Shaping an antibody Fv against a basic, helical site on an aldolase

A surface rich in lysine and arginine poses a double problem for a binder: these side chains end in positive charges that favor water, yet their stems offer nonpolar surface. The site on 2,4-dihydroxyhept-2-ene-1,7-dioic acid aldolase from Gammaproteobacteria was of this kind, spanning two helices and an adjoining loop and strand. All structures and binding outcomes here were computed, and none was measured.

Target sequence: MADCSAVIATSNGLGYLKKLCIHFAQKVEADWQDHSGYVQFAMGRCELSATDGQLAVRCRADNDHDLQLVADTVKSHFDRFAVRDRLVLHWD

Starting Fv: VH: QVQLVQSGAEVKKPGSSVKVSCKASGGNFSEDSIHWVRQAPGQGLEWIGRITTRKDKANYNQKFKGRATITADKSTSTAYMELSSLRSEDTAVYYCARMVFIGPDIEIYWGQGTLVTVSS VL: QIQLTQSPSSLSASVGDRVTITCSASSSVELVHWYQQKPGKAPKAWIYYTDRLESGVPSRFSGSGSGTDYTLTISSLQPEDFATYYCQQLYTKTSTFGGGTKVEIK

Predicted starting complex, target first:
């Protein structure tokens, strides 16, 4: 099991969490409740949590190749949604 | 090129059912979301529901609870919307709309519309 | 269910005018889509994810907003912009449309 994570400082963490889940729910299993959300890709899973001026993102997959696919997909979507706030997701 | 072609106009009696088809060409139908929207004469757009073709799962406007059924056939790239227990206020043009995903972006295509007239 | 209220319901403006259409949600949504519909035609997607122009949409159109309040702006109205414009939200697994704004050119 491979994983990666990131924490983004933003007062709009819940907004981004919801945008990501809204987008992906149209294609795959994805949802949110309160301040947590998830996206279940065919090759792995992404979990999101918004607290106290932060958005935390964690991806996991069975191997490094699948983890890279999940991570790249999540990053490209987050970065696109966050252009106006000038935020970029950097994996830890 | 993405194209949506809907079935032809229908005249129905109150209490009957109608099933409208929406055939998609181009793109990858199994990766798309198909929405159904109607527009009564002189009125605005009203969302009926959607089907996510990858999940083969539909979600509905509560207003149409128990009356609307949305399905998709991946082998023919065709979505269907069936509305039962028809009433005169169901007279409308029924549209399908296809959301095609291009990474974080989308393109949205509309069918030509299907007029359903409900009259005694 | 989230209600979308568009304002104004109709307007009449001159070629070259700046036109702003609003879409207000009954509770916070994160994004809206905008559609243009001309009489007798199917709607066309116009702006998606609040501020992204669909392919072929003139740059005089723009979208903005967050939370409950969203706008579509035409910086310099042209005769071909005569249409009704609708906003749509997809915040939950269900969706709603605004009531529409009819734009007429004087």
């Amino acid at each position: 099991m491979a994983d990666c994570s990131a924490v983004i400082a933003t007062s709009n963490g819940l907004g981004y969490l919801k945008k990501l889940c809204i987008h992906f729910a149209q294609k795959v299993e994805a949802d949110w409740q309160d301040h947590s959300g998830y996206v279940q890709f065919a090759m792995g899973r992404c979990e999101l949590s918004a607290t106290d001026g932060q958005l935390a993102v964690r991806c996991r997959a069975d191997n490094d190749h699948d983890l890279q696919l999940v991570a790249d997909t999540v990053k490209s979507h987050f970065d696109r949604f966050a252009v106006r706030d000038r935020l970029v997701l950097h994996w830890d | 090129q993405v194209q949506l072609v809907q079935s032809g106009a229908e005249v129905k009696k109150p209490g009957s059912s109608v099933k409208v088809s929406c055939k998609a060409s181009g793109g990858n139908f199994s990766e798309d979301s198909i929405h159904w929207v109607r527009q009564a004469p002189g009125q605005g757009l009203e969302w009926i529901g959607r089907i996510t073709t990858r999940k083969d799962k539909a979600n509905y406007n509560q207003k149409f609870k128990g009356r609307a059924t949305i399905t998709a056939d991946k082998s023919t790239s065709t979505a269907y919307m069936e509305l039962s227990s028809l009433r005169s206020e169901d007279t409308a043009v029924y549209y399908c709309a296809r959301m095609v995903f291009i990474g974080p972006d989308i393109e949205i295509y509309w069918g030509q519309g299907t007029l359903v007239t409900v009259s005694s | 269910q989230i209600q979308l209220t568009q304002s104004p319901s109709s307007l009449s403006a001159s070629v070259g005018d700046r036109v702003t259409i609003t879409c207000s949600a009954s509770s916070s949504v994160e994004l809206v889509h905008w559609y243009q519909q001309k009489p007798g035609k199917a709607p066309k997607a116009w702006i998606y994810y609040t501020d992204r122009l669909e392919s072929g949409v003139p740059s005089r159109f723009s979208g903005s907003g967050s939370g409950t309040d969203y706008t579509l702006t035409i910086s310099s109205l042209q005769p071909e912009d005569f249409a009704t414009y609708y906003c749509q939200q997809l915040y939950t697994k269900t969706s709603t449309f605004g009531g529409g704004t009819k734009v007429e050119i004087k």

Binder residues are marked HC (heavy chain) or LC (light chain), and unmarked residues belong to the target. Numbering is sequential along each chain. Each variant was made from the current lead, initially the starting Fv, and compared with it. Mutations were carried forward only when a variant became the lead.

The first variant combined LC R52Y and LC Y91G. The arginine had hydrogen-bonded to the backbone of R80, close to its like charge, while the tyrosine had bonded to K18 and rested against W32. Predicted binding improved, and this became the current lead. LC Y52 kept the backbone bond, and the backbone of LC G91 bonded to Q26. Either less repulsion or less bulk could have been responsible.

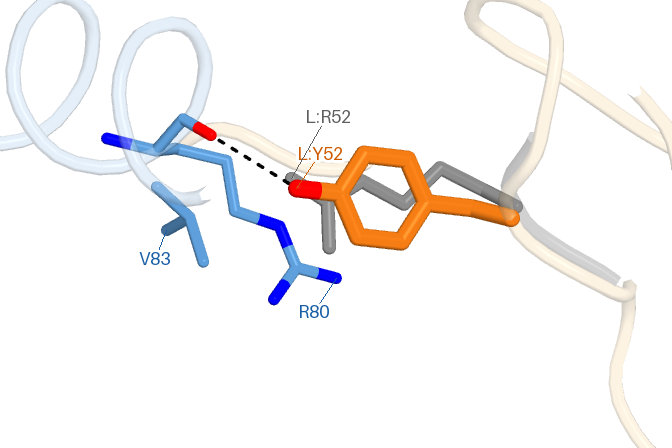
LC R52Y beside R80 and V83, with the old side chain gray, the new one orange and target residues blue. The close-ups each come from a single predicted structure, whose polar contacts are dashed; the text goes by what most predictions agree on, which may be fewer bonds.

HC P104G and LC Y52L replaced a proline lying against S76, H77 and R80 and the tyrosine bonded to R80. Predicted binding fell sharply. Both new residues only grazed the target, and HC G103 lost its backbone bond to H77. Lost packing and a more flexible CDR-H3 were both plausible causes.

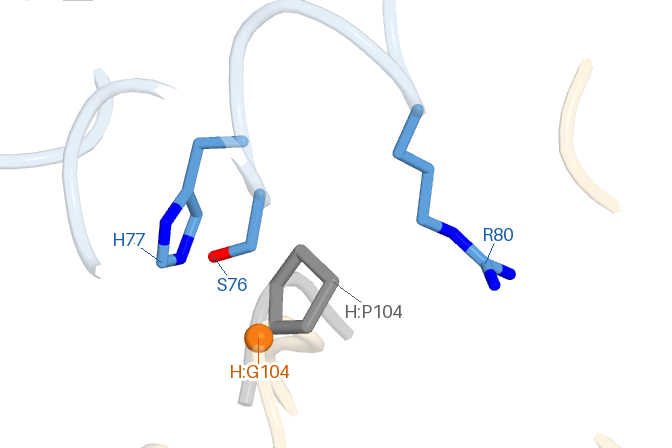
HC P104G with S76, H77 and R80.

HC E31W and HC I106S altered residues that merely brushed K27 and H23, respectively. The pair was expected to hurt binding greatly. Neither replacement held a steady contact, and packing on H23, K27 and V28 by other HC residues was lost. The original side chains may have supported the loops indirectly.

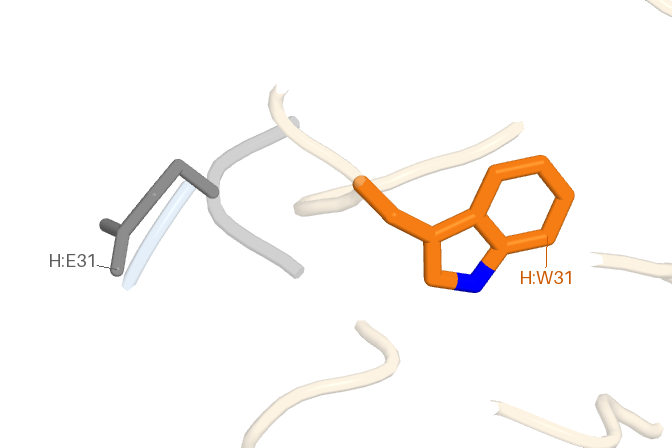
HC E31W, with the old binder overlaid on the new pose and no target residue near enough to draw.

Next came HC T52I, at a threonine touching K27, and LC G91S, at the glycine bonded to Q26. Predicted binding was essentially unchanged. The isoleucine lay against V28 and E29 instead, and the serine preserved the backbone bond, suggesting an even exchange.

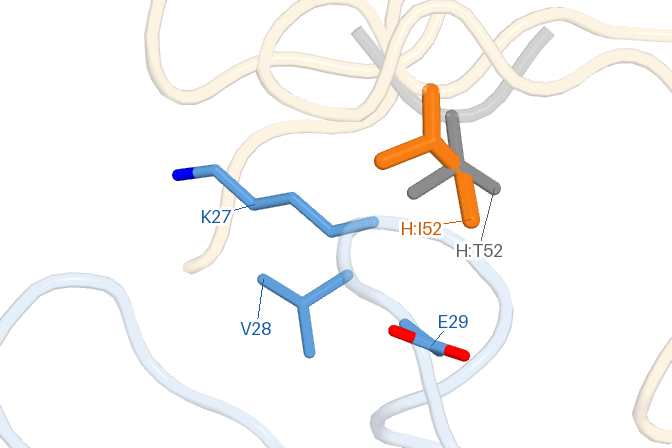
HC T52I with K27, V28 and E29, the old binder overlaid on the new pose.

HC S33T was paired with LC Y49Q. The serine had scarcely reached Q26, whereas the tyrosine had bonded to H23 and leaned on F81. The model gave about the same binding. Glutamine filled both of the tyrosine's roles, and threonine bonded to the K27 backbone, a gain perhaps offset by lost packing nearby.

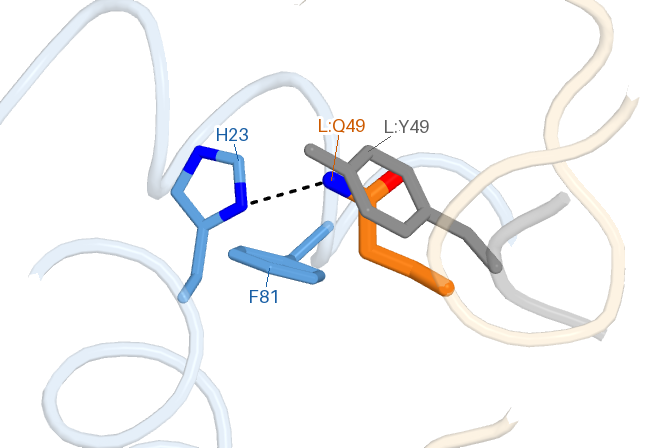
LC Y49Q with H23 and F81.

HC S33R changed the same serine, while HC F101Y changed a ring set against H23, Q26 and K27. Predicted binding was greatly reduced. Both new residues hydrogen-bonded to the target backbone, but HC R50, HC T52 and HC K55 lost contacts with A25, K27 and V28, respectively. The new bonds may have come at the price of displacing CDR-H2.

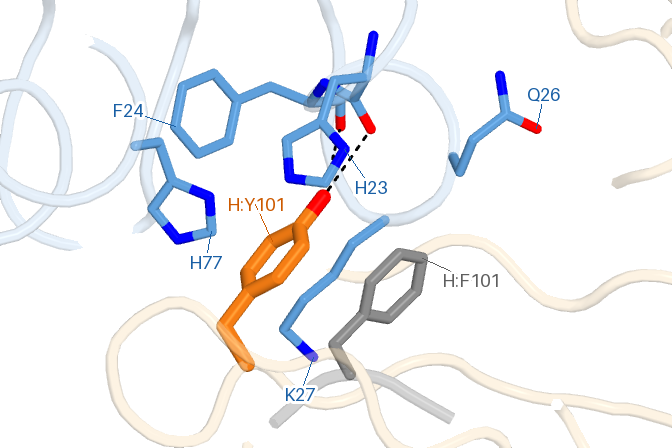
HC F101Y with H23, F24, Q26, K27 and H77.

HC M99L replaced a methionine in faint contact with Q26 and left predicted binding about level. Leucine packed more closely on Q26, apparently too small a gain to matter.

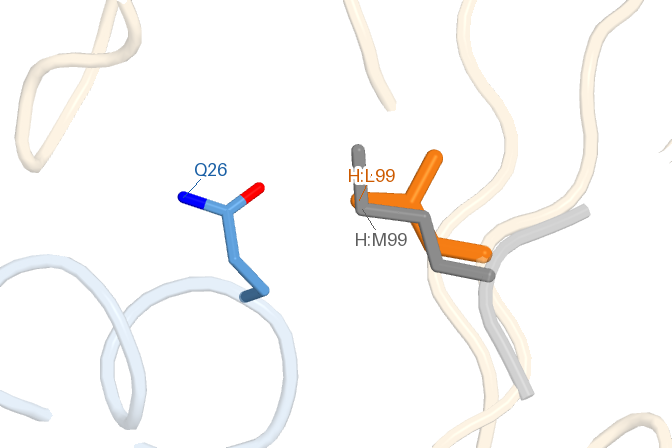
HC M99L beside Q26.

In the lead, HC D105 formed a salt bridge with R80, and LC T92 touched I22 and A25 while bonding to D31. Together, HC D105N and LC T92Y were expected to hurt binding severely. Asparagine kept only a hydrogen bond to R80, and tyrosine held D31 but traded I22 for A30. The lost charge, the added bulk or both could explain the drop.

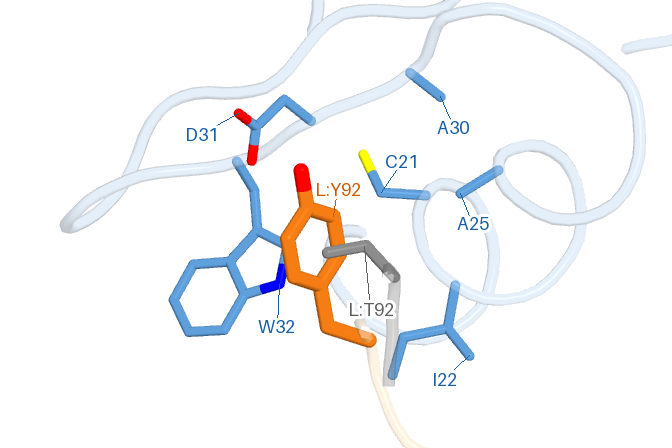
LC T92Y with C21, I22, A25, A30, D31 and W32.

HC R54L altered an arginine at the fringe of K27, V28 and A42. Little changed in predicted binding. Leucine only skimmed K27 and V28, consistent with a peripheral position.

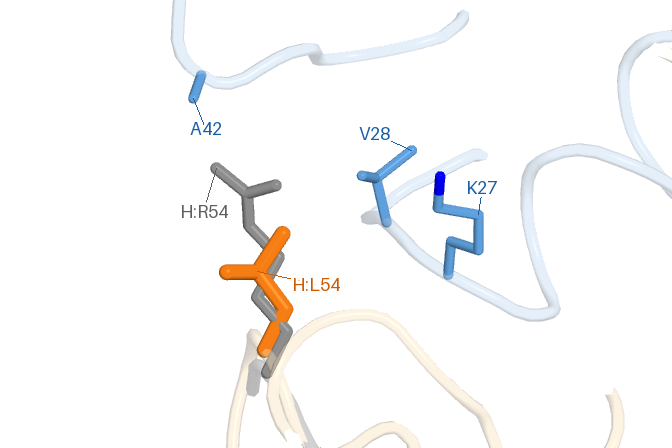
HC R54L with K27, V28 and A42.

HC G103S added a side chain where the backbone had bonded to H77. Predicted binding held steady. The serine made no lasting contact, but HC S33 and HC M99 engaged Q26, which may have compensated.

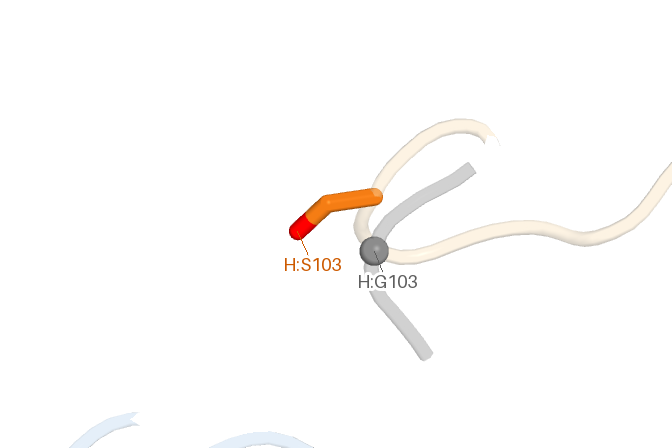
HC G103S, with no target residue near enough to draw.

HC K55I replaced a lysine that lay along V28 and formed a salt bridge with E29. Predicted binding improved, making this variant the current lead. Isoleucine packed against both residues, HC K57 took over the salt bridge, and HC T52 bonded to the A25 backbone. A nonpolar side chain probably suited V28 better, while a neighbor supplied the charge.

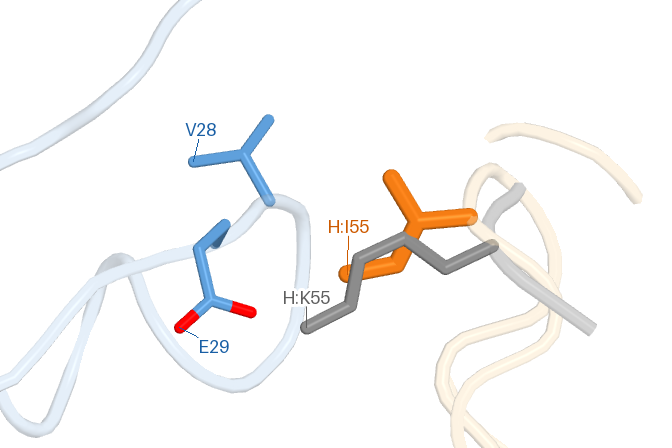
HC K55I with V28 and E29.

LC Y52R restored the starting residue where tyrosine had packed on R80 and bonded to its backbone. The mutation was expected to help, and the variant became the current lead. Despite the like charge, arginine lay against R80 and F81, while LC Y49 gained a bond to Q26 and LC D51 packed on R84. Packing seemingly outweighed repulsion. This also pointed to LC Y91G as the useful half of the first variant, although the background had since changed.

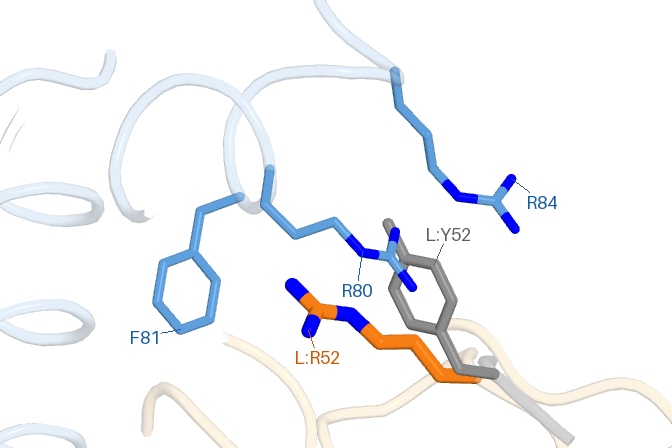
LC Y52R with R80, F81 and R84.

HC T52V and HC I55L changed the threonine bonded to A25 and the isoleucine resting on V28. Predicted binding was much the same. Valine could not make that bond but kept contact with Q26 and K27, and leucine covered V28 and E29. Similar packing appeared to suffice.

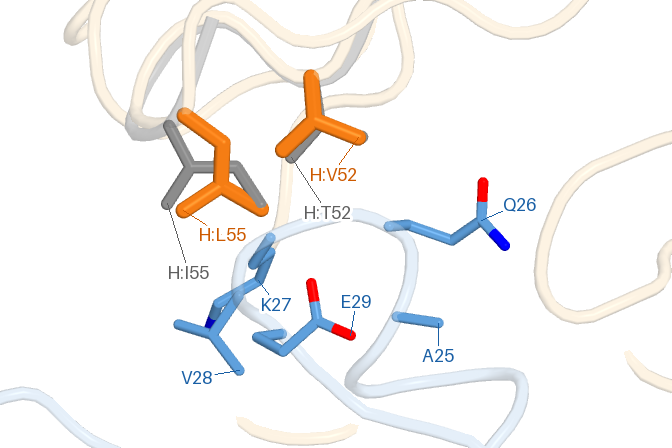
HC T52V and HC I55L with A25 through E29.

LC E30D shortened a glutamate that touched K19 and I22 and paired with the charge of K18. There was no appreciable change in predicted binding. Aspartate still touched K18 and I22 without the salt bridge, suggesting that this ion pair contributed little.

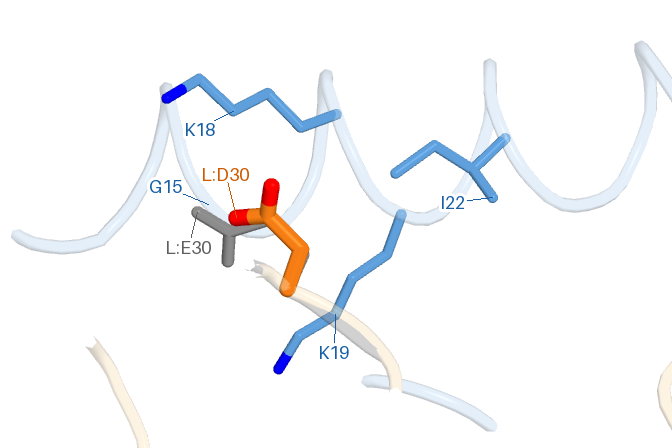
LC E30D with G15, K18, K19 and I22.

HC S33R and HC R54L combined changes at two marginal contacts, one with Q26 and the other with K27, V28 and A42. Predicted binding dropped steeply. HC R33 bonded to the backbone of A25 and Q26, while HC R50 lost its hold on both. Since HC R54L alone had been neutral in an earlier lead, the likely cause was the new arginine crowding out an existing partner.

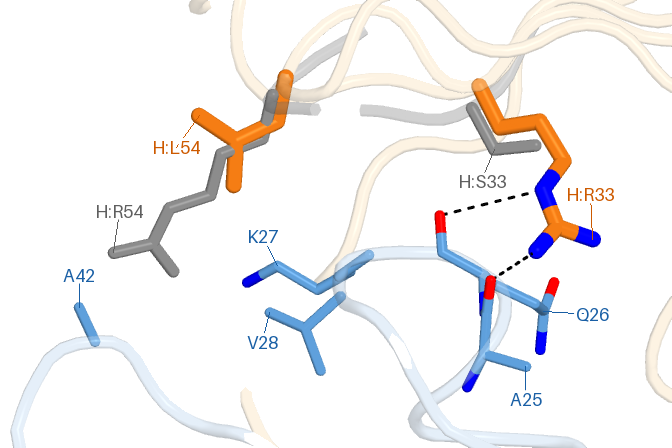
HC S33R and HC R54L with A25 through V28 and A42.

LC R52E reversed the charge beside R80 and F81, and LC T92L replaced the threonine that touched C21, I22 and A25 and bonded to D31. Predicted binding was reduced. Glutamate formed a salt bridge with R80 but left F81, while leucine reached W32 but lost C21, A25 and the D31 bond. The new ion pair apparently could not repay the combined losses.

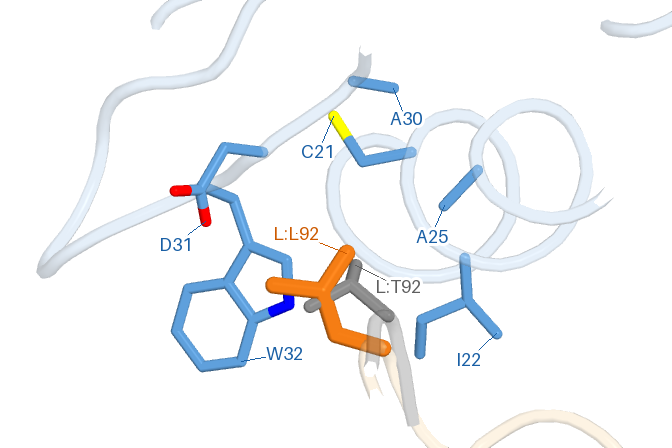
LC T92L with C21, I22, A25, A30, D31 and W32.

The best design overall was therefore the lead obtained with LC Y52R, which differed from the start only by HC K55I and LC Y91G. Its predicted binding was greatly improved over the start, and its interface was modelled with confidence.

Final Fv: VH: QVQLVQSGAEVKKPGSSVKVSCKASGGNFSEDSIHWVRQAPGQGLEWIGRITTRIDKANYNQKFKGRATITADKSTSTAYMELSSLRSEDTAVYYCARMVFIGPDIEIYWGQGTLVTVSS VL: QIQLTQSPSSLSASVGDRVTITCSASSSVELVHWYQQKPGKAPKAWIYYTDRLESGVPSRFSGSGSGTDYTLTISSLQPEDFATYYCQQLGTKTSTFGGGTKVEIK

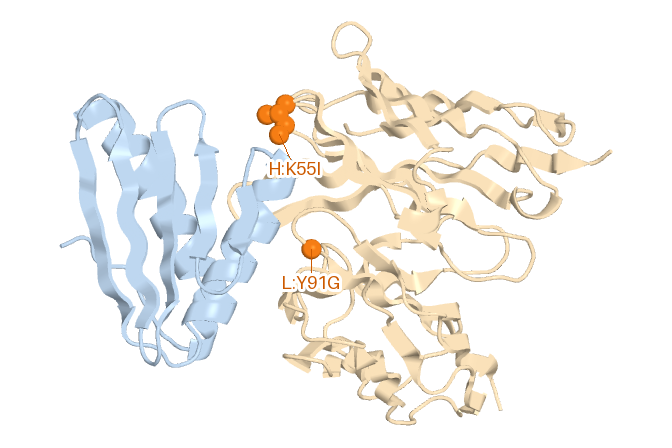
The final complex, with the target pale blue, the binder pale orange and side chains that differ from the start as orange spheres.

The predictions favored a binder that gripped both helices and the adjoining loop. On one helix, the ring of HC F101 covered H23, Q26 and K27, HC R50 and HC T52 bonded to the A25 backbone, and tyrosine or glutamine at LC 49 bonded to H23. On the other, HC P104 and LC R52 supplied packing, while the acidic HC D105 and LC D51 met R80 and R84. The model also favored a branched nonpolar residue at HC 55 against V28, with HC K57 serving E29, and probably a small residue at LC 91 and a compact polar one at LC 92 beside D31.

The predictions argued against arginine at HC 33, where serine or threonine fitted. They also cautioned against removing the proline or the acid from CDR-H3, or disturbing HC E31 and HC I106, though that evidence came only from paired mutations. An added hydrogen bond or salt bridge brought no predicted benefit when it came with the loss of established packing.